# Designing a minibinder for a Pseudoalteromonas glutathione S-transferase

This site on glutathione S-transferase from Pseudoalteromonas mixes aromatic and aliphatic helical surfaces with charged residues and a loop. A 67-residue minibinder has to cover the greasy parts without stranding polar groups away from water. Every structure here, and every gain or loss in binding, is computed rather than measured.

Target sequence: MHLCEKHPEGQLIPTSQRATFYQWLFYLTTTVQPELMLYFYPEKYQLSPKNNKTMSQVAEQRVGDMFALIDKQLATHTYLVGEQLTLCDYYLFMLAHWASGFNTAPKDYVNLGRFMRLMAQHKVVKRVCEIEQTDLSYYN

Starting binder: MLRFLFRVIPEHYGNEEAMYIFFRIAEKHGSKGEVKEYFEDFLEATKDNPEYNEAVIKVFKEFEASQ

Each mutant is built from, and compared with, the working design: the best binder up to that point. Substitutions are always in the binder.

## F to Q at position 4

Per the model, F to Q at position 4 probably lowers affinity. In the binder's first helix, F4 rests against target Y90, F93, M94, V125, V128 and C129. Glutamine instead meets target V128, I131 and E132, and the pose shifts, suggesting that a polar amide is a poor filling for this hydrophobic patch.

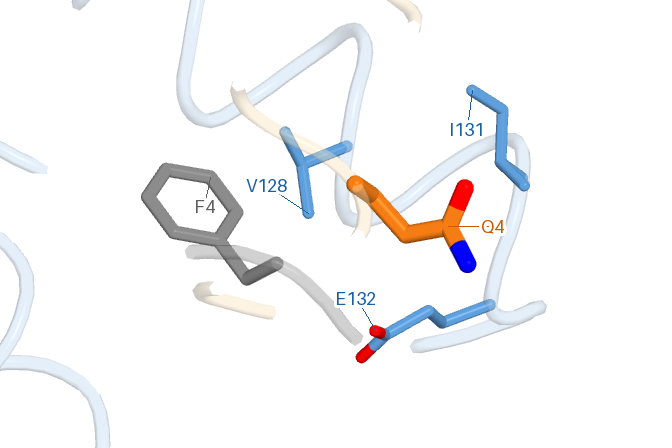
F to Q at position 4 near target V128, I131 and E132, with the old side chain gray, the new one orange and target residues blue. Only one of the repeated predictions is pictured each time, with dashes for its possible hydrogen bonds; the text follows the consensus of the predictions, so the two can differ.

## V to E at position 8, Y to K at 13, N to P at 15

The predicted verdict is strongly destabilizing for binding. Binder V8 normally contacts target Y90 and V124, while loop residues Y13 and N15 lie by the target's N-terminal stretch. The mutant has no reliable placement. A carboxylate against nonpolar surface is a plausible cause, though either loop change could contribute.

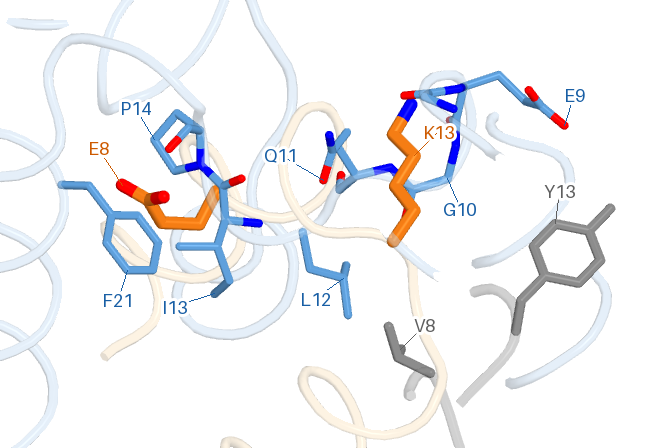
V to E at position 8 and Y to K at 13, with target residues P8 through P14.

## L to W at position 5, Y to S at 52

For this pair, we'd expect much weaker binding than the working design's. Binder L5 fits against target Y90, Y91 and M94, and binder Y52, in the fourth helix, touches target L3. No convincing complex emerges. Tryptophan may be too bulky, or losing the tyrosine ring may matter.

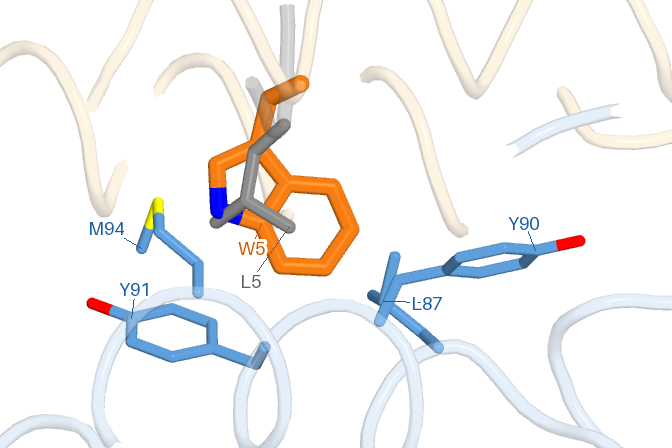
L to W at position 5, with target L87, Y90, Y91 and M94.

## L to R at position 5, H to D at 12

With these substitutions, predicted binding weakens sharply. Besides binder L5, they remove binder H12, a loop residue that hydrogen-bonds to target Y90 and touches target L12 and V124. The pose becomes uncertain, perhaps because both new charges would have to shed water near target Y90.

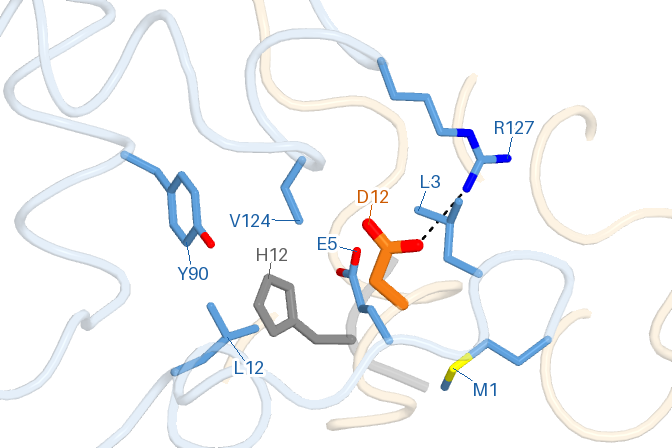
H to D at position 12, with target L12, Y90, V124 and R127.

## L to H at position 2, R to N at 3, I to E at 25

In simulations, this mutant is predicted to bind far less favorably than the working design. Binder L2 and R3 only graze the target, whereas I25, in the second helix, leans on target Y91. With no dependable pose to inspect, the charge at 25 is a reasonable but unproven suspect.

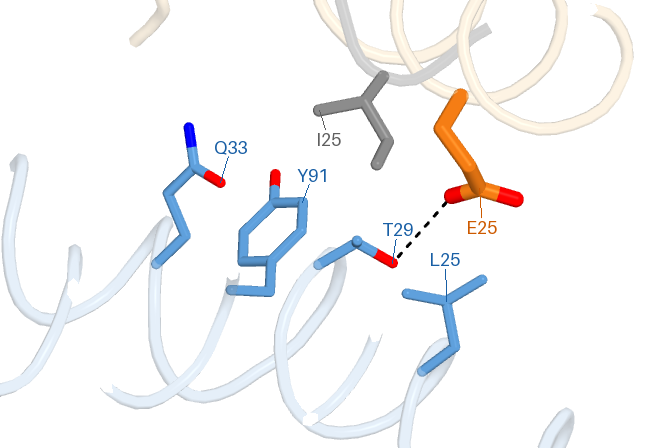
I to E at position 25, with target L25, T29, Q33 and Y91.

## F to L at position 4, E to Q at 16, A to E at 18

Per the model, these substitutions probably cut affinity severely, and no arrangement is credible. Leucine keeps position 4 hydrophobic but may underfill its patch. In the second helix, binder E16 had touched target M1, and glutamate replaces the small A18 beside target L12. Their effects cannot be separated.

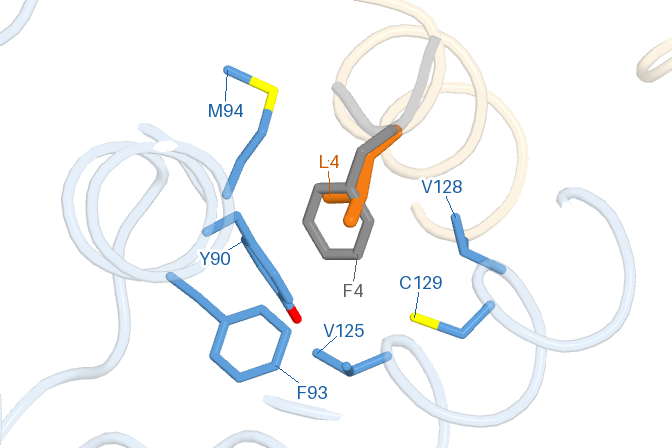
F to L at position 4, with target Y90, F93, M94, V125, V128 and C129.

## H to F at position 29

The predicted verdict on H to F at position 29 is stabilizing for binding. Histidine, at the end of the second helix, hydrogen-bonds to target T29 and touches target Q33 and P34. Phenylalanine gives up those bonds, keeps Q33 and P34, and reaches target M37, so nonpolar coverage appears to be worth more here. Binder R3 also gains a salt bridge to target E132. This mutant becomes the working design.

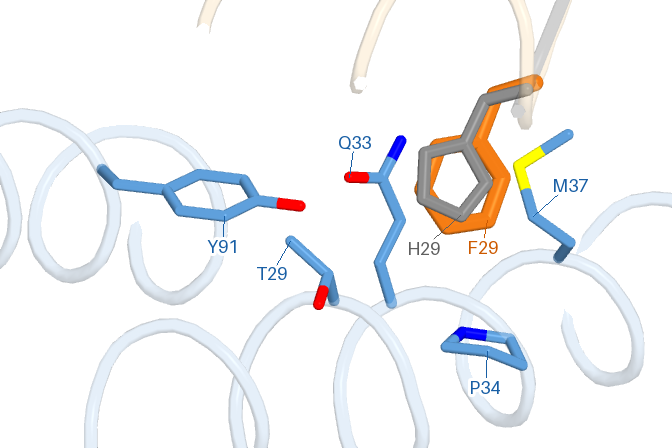
H to F at position 29, with target T29, Q33, P34 and M37.

## E to L at position 11, D to I at 48

We'd expect this mutant to bind more weakly than the working design. Binder E11, ending the first helix, forms a salt bridge with target R127, shares a backbone hydrogen bond with target E9 and touches target V124. Leucine merely rests against R127. Position 48 makes no lasting target contact in either form, so the lost polar bonds are the likelier explanation.

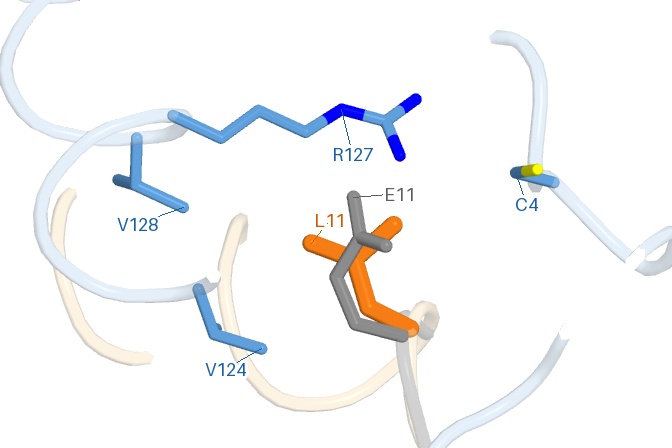
E to L at position 11, with target V124, R127 and V128.

## V to A at position 8, E to M at 11, Y to L at 13

With this trio, modelled binding weakens. Alanine keeps target Y90 but loses valine's contacts with target V124 and V128. Methionine lies along target V124, R127 and V128 without a salt bridge. Leucine drops tyrosine's contact with target P8 and its backbone bond to target E9. Any of these losses could matter.

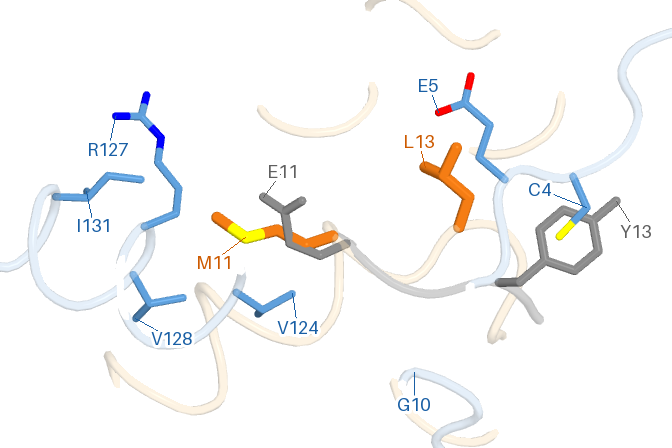
E to M at position 11 and Y to L at 13, with target G10, V124, R127 and V128.

## R to Y at position 7

In simulations, the R to Y mutant is predicted to bind less favorably than the working design. Both side chains extend from the first helix onto target V128, I131 and E132, but only arginine forms a salt bridge with E132. That charge pair appears valuable, although neighboring contacts also change.

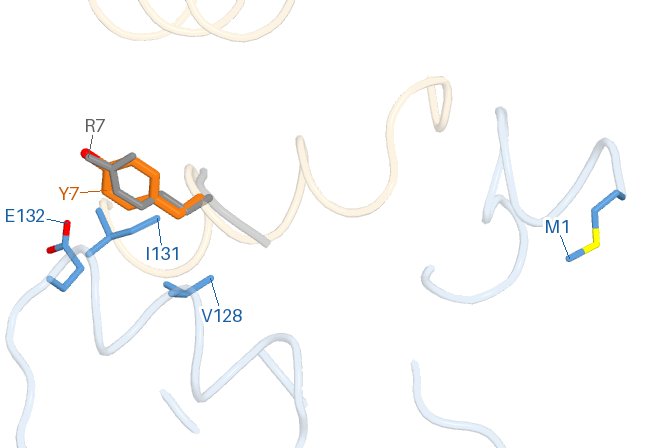
R to Y at position 7, with target V128, I131 and E132.

## E to L at position 11, A to K at 18, A to K at 45

Per the model, these substitutions probably lower affinity greatly, leaving no trustworthy pose. Binder E11's charge is removed again, and lysines replace A18, beside target L12, and A45, which skims target M1 from the third helix. The earlier mutant with leucine at 11 suffered less, hinting that one or both lysines add to the cost.

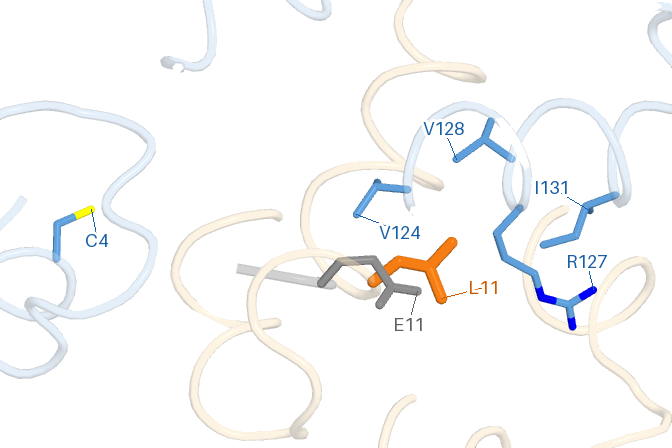
E to L at position 11, with target V124, R127, V128 and I131.

## F to N at position 4, Y to L at 13, N to W at 49

The computed verdict is strongly destabilizing for binding, and the binder's placement is unresolved. Asparagine puts a short polar group where the ring of binder F4 covered hydrophobic surface, which fits the glutamine result. Replacing binder Y13 beside target P8 may contribute, as may changing N49, a loop residue without stable target contacts.

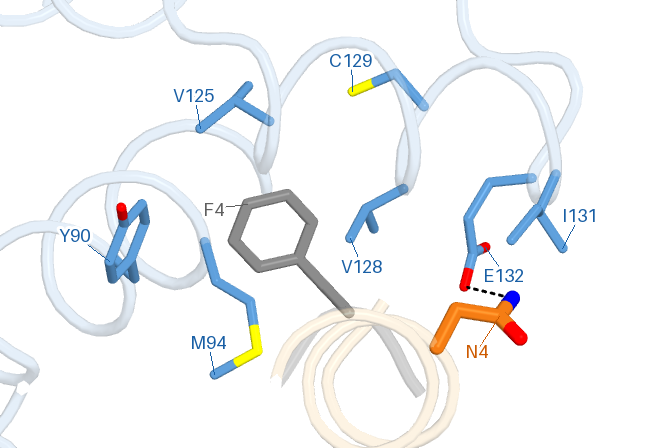
F to N at position 4, with target Y90, M94, V125, V128 and C129.

## M to S at position 1, F to L at 6, E to K at 40

For this mutant, we'd expect stronger binding than the working design's. The first residue only brushes target M94 and W98 before and after, and positions 6 and 40 have no persistent target contacts. The contacts do not explain the gain. All three substitutions carry forward.

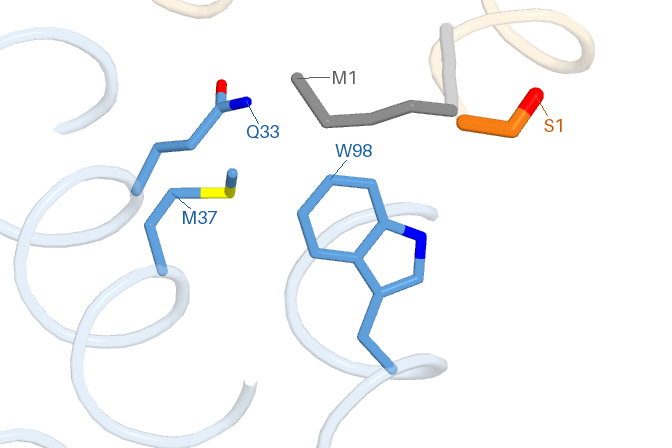
M to S at position 1, with target Q33, M37 and W98.

## Y to V at position 13, F to Y at 39

With this pair, predicted binding improves. In this comparison, tyrosine at 13 touches target H7, whereas valine nestles against target P8 and G10 and shares a backbone bond with target E9. Binder E11 gains a salt bridge to target K6 and its own backbone bond to E9. Position 39 stays off the interface, so a better loop fit is the likely reason, though it is not tested alone. Both substitutions join the working design.

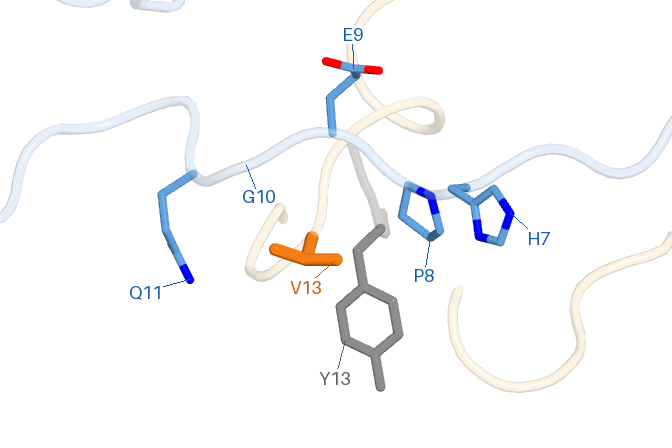
Y to V at position 13, with target H7, P8, E9 and G10.

## F to Q at position 4, in the current background

In simulations, F to Q at position 4 now gives far less favorable predicted binding than the working design, with no reliable pose. The accumulated changes apparently cannot compensate for taking the ring away from target Y90, F93 and their neighbors.

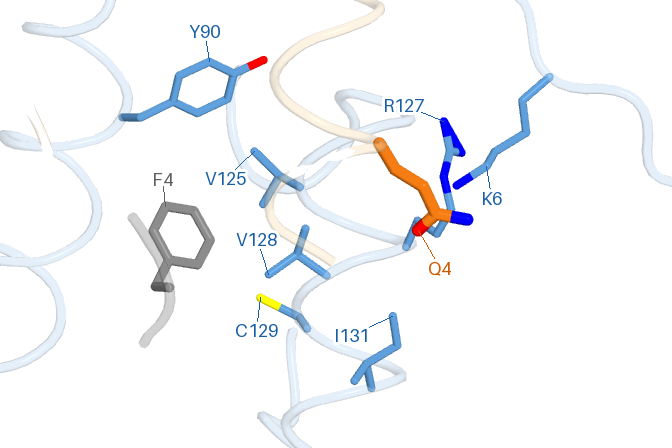
F to Q at position 4, with target Y90, V125, V128 and C129.

## G to I at position 14, F to I at 29

Per the model, this pair probably lowers affinity. Isoleucine at 29 retains target Q33 but misses P34 and M37, suggesting that hydrophobicity without reach is insufficient. Position 14 loses its faint contact with target Q11, and binder E11 loses its bonds to target K6 and E9, so replacing the flexible loop glycine may also cost something.

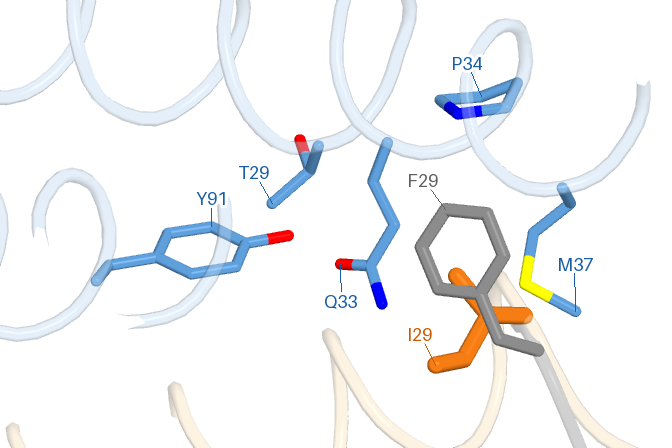
F to I at position 29, with target Q33, P34 and M37.

## L to M at position 5, H to N at 12, A to K at 18

The predicted verdict is strongly destabilizing for binding, with no credible complex. Methionine is a mild replacement for binder L5. Asparagine may fail to reproduce binder H12's hydrogen bonds to target Y90 and the G10 backbone, and lysine at 18 may crowd target L12. No single cause is isolated.

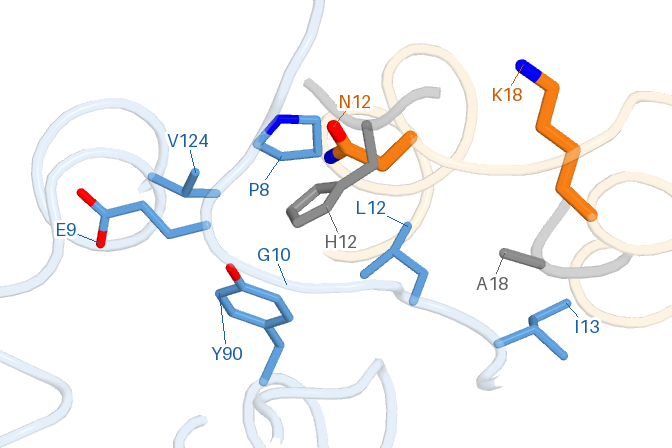
H to N at position 12 and A to K at 18, with target G10, L12, I13 and Y90.

## What this target wants from a binder

Best design overall: SLRFLLRVIPEHVGNEEAMYIFFRIAEKFGSKGEVKEYYKDFLEATKDNPEYNEAVIKVFKEFEASQ

It carries S1, L6, V13, F29, Y39 and K40. Its modelled interface is confident, and it is predicted to bind far better than the starting design.

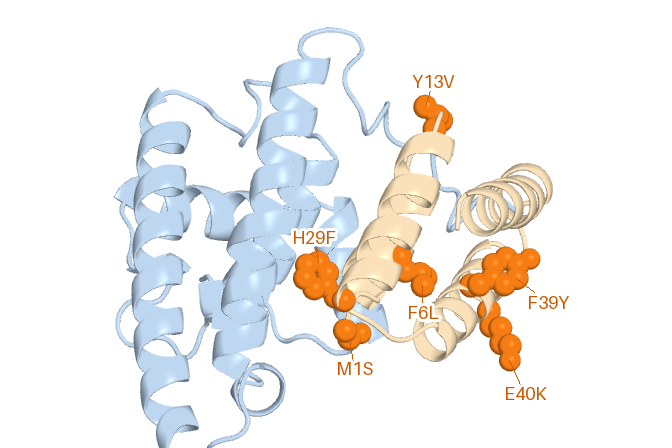
The final complex, with the target pale blue, the binder pale orange and side chains changed from the start as orange spheres.

The predictions favor a hydrophobic first helix face, with binder F4, L5 and V8 covering the surface around target Y90, M94 and V128. Along the second helix, binder I21 and I25 continue the nonpolar contact, and an aromatic ring at 29 reaches target P34 and M37.

At the rim, they favor complementary charges: binder R7 with target E132, and binder E11 with target K6 and R127. Binder E17, never varied, pairs with target R18. The best design also keeps H12 for hydrogen bonding, a compact V13 against the target loop and a small A18.

The clearest changes to avoid are a polar residue at binder position 4 and loss of the positive charge at 7. Charges at 5, 8, 12, 18 or 25 also look unfavorable, as does a hydrophobic residue at 11, but that evidence comes only from combined substitutions.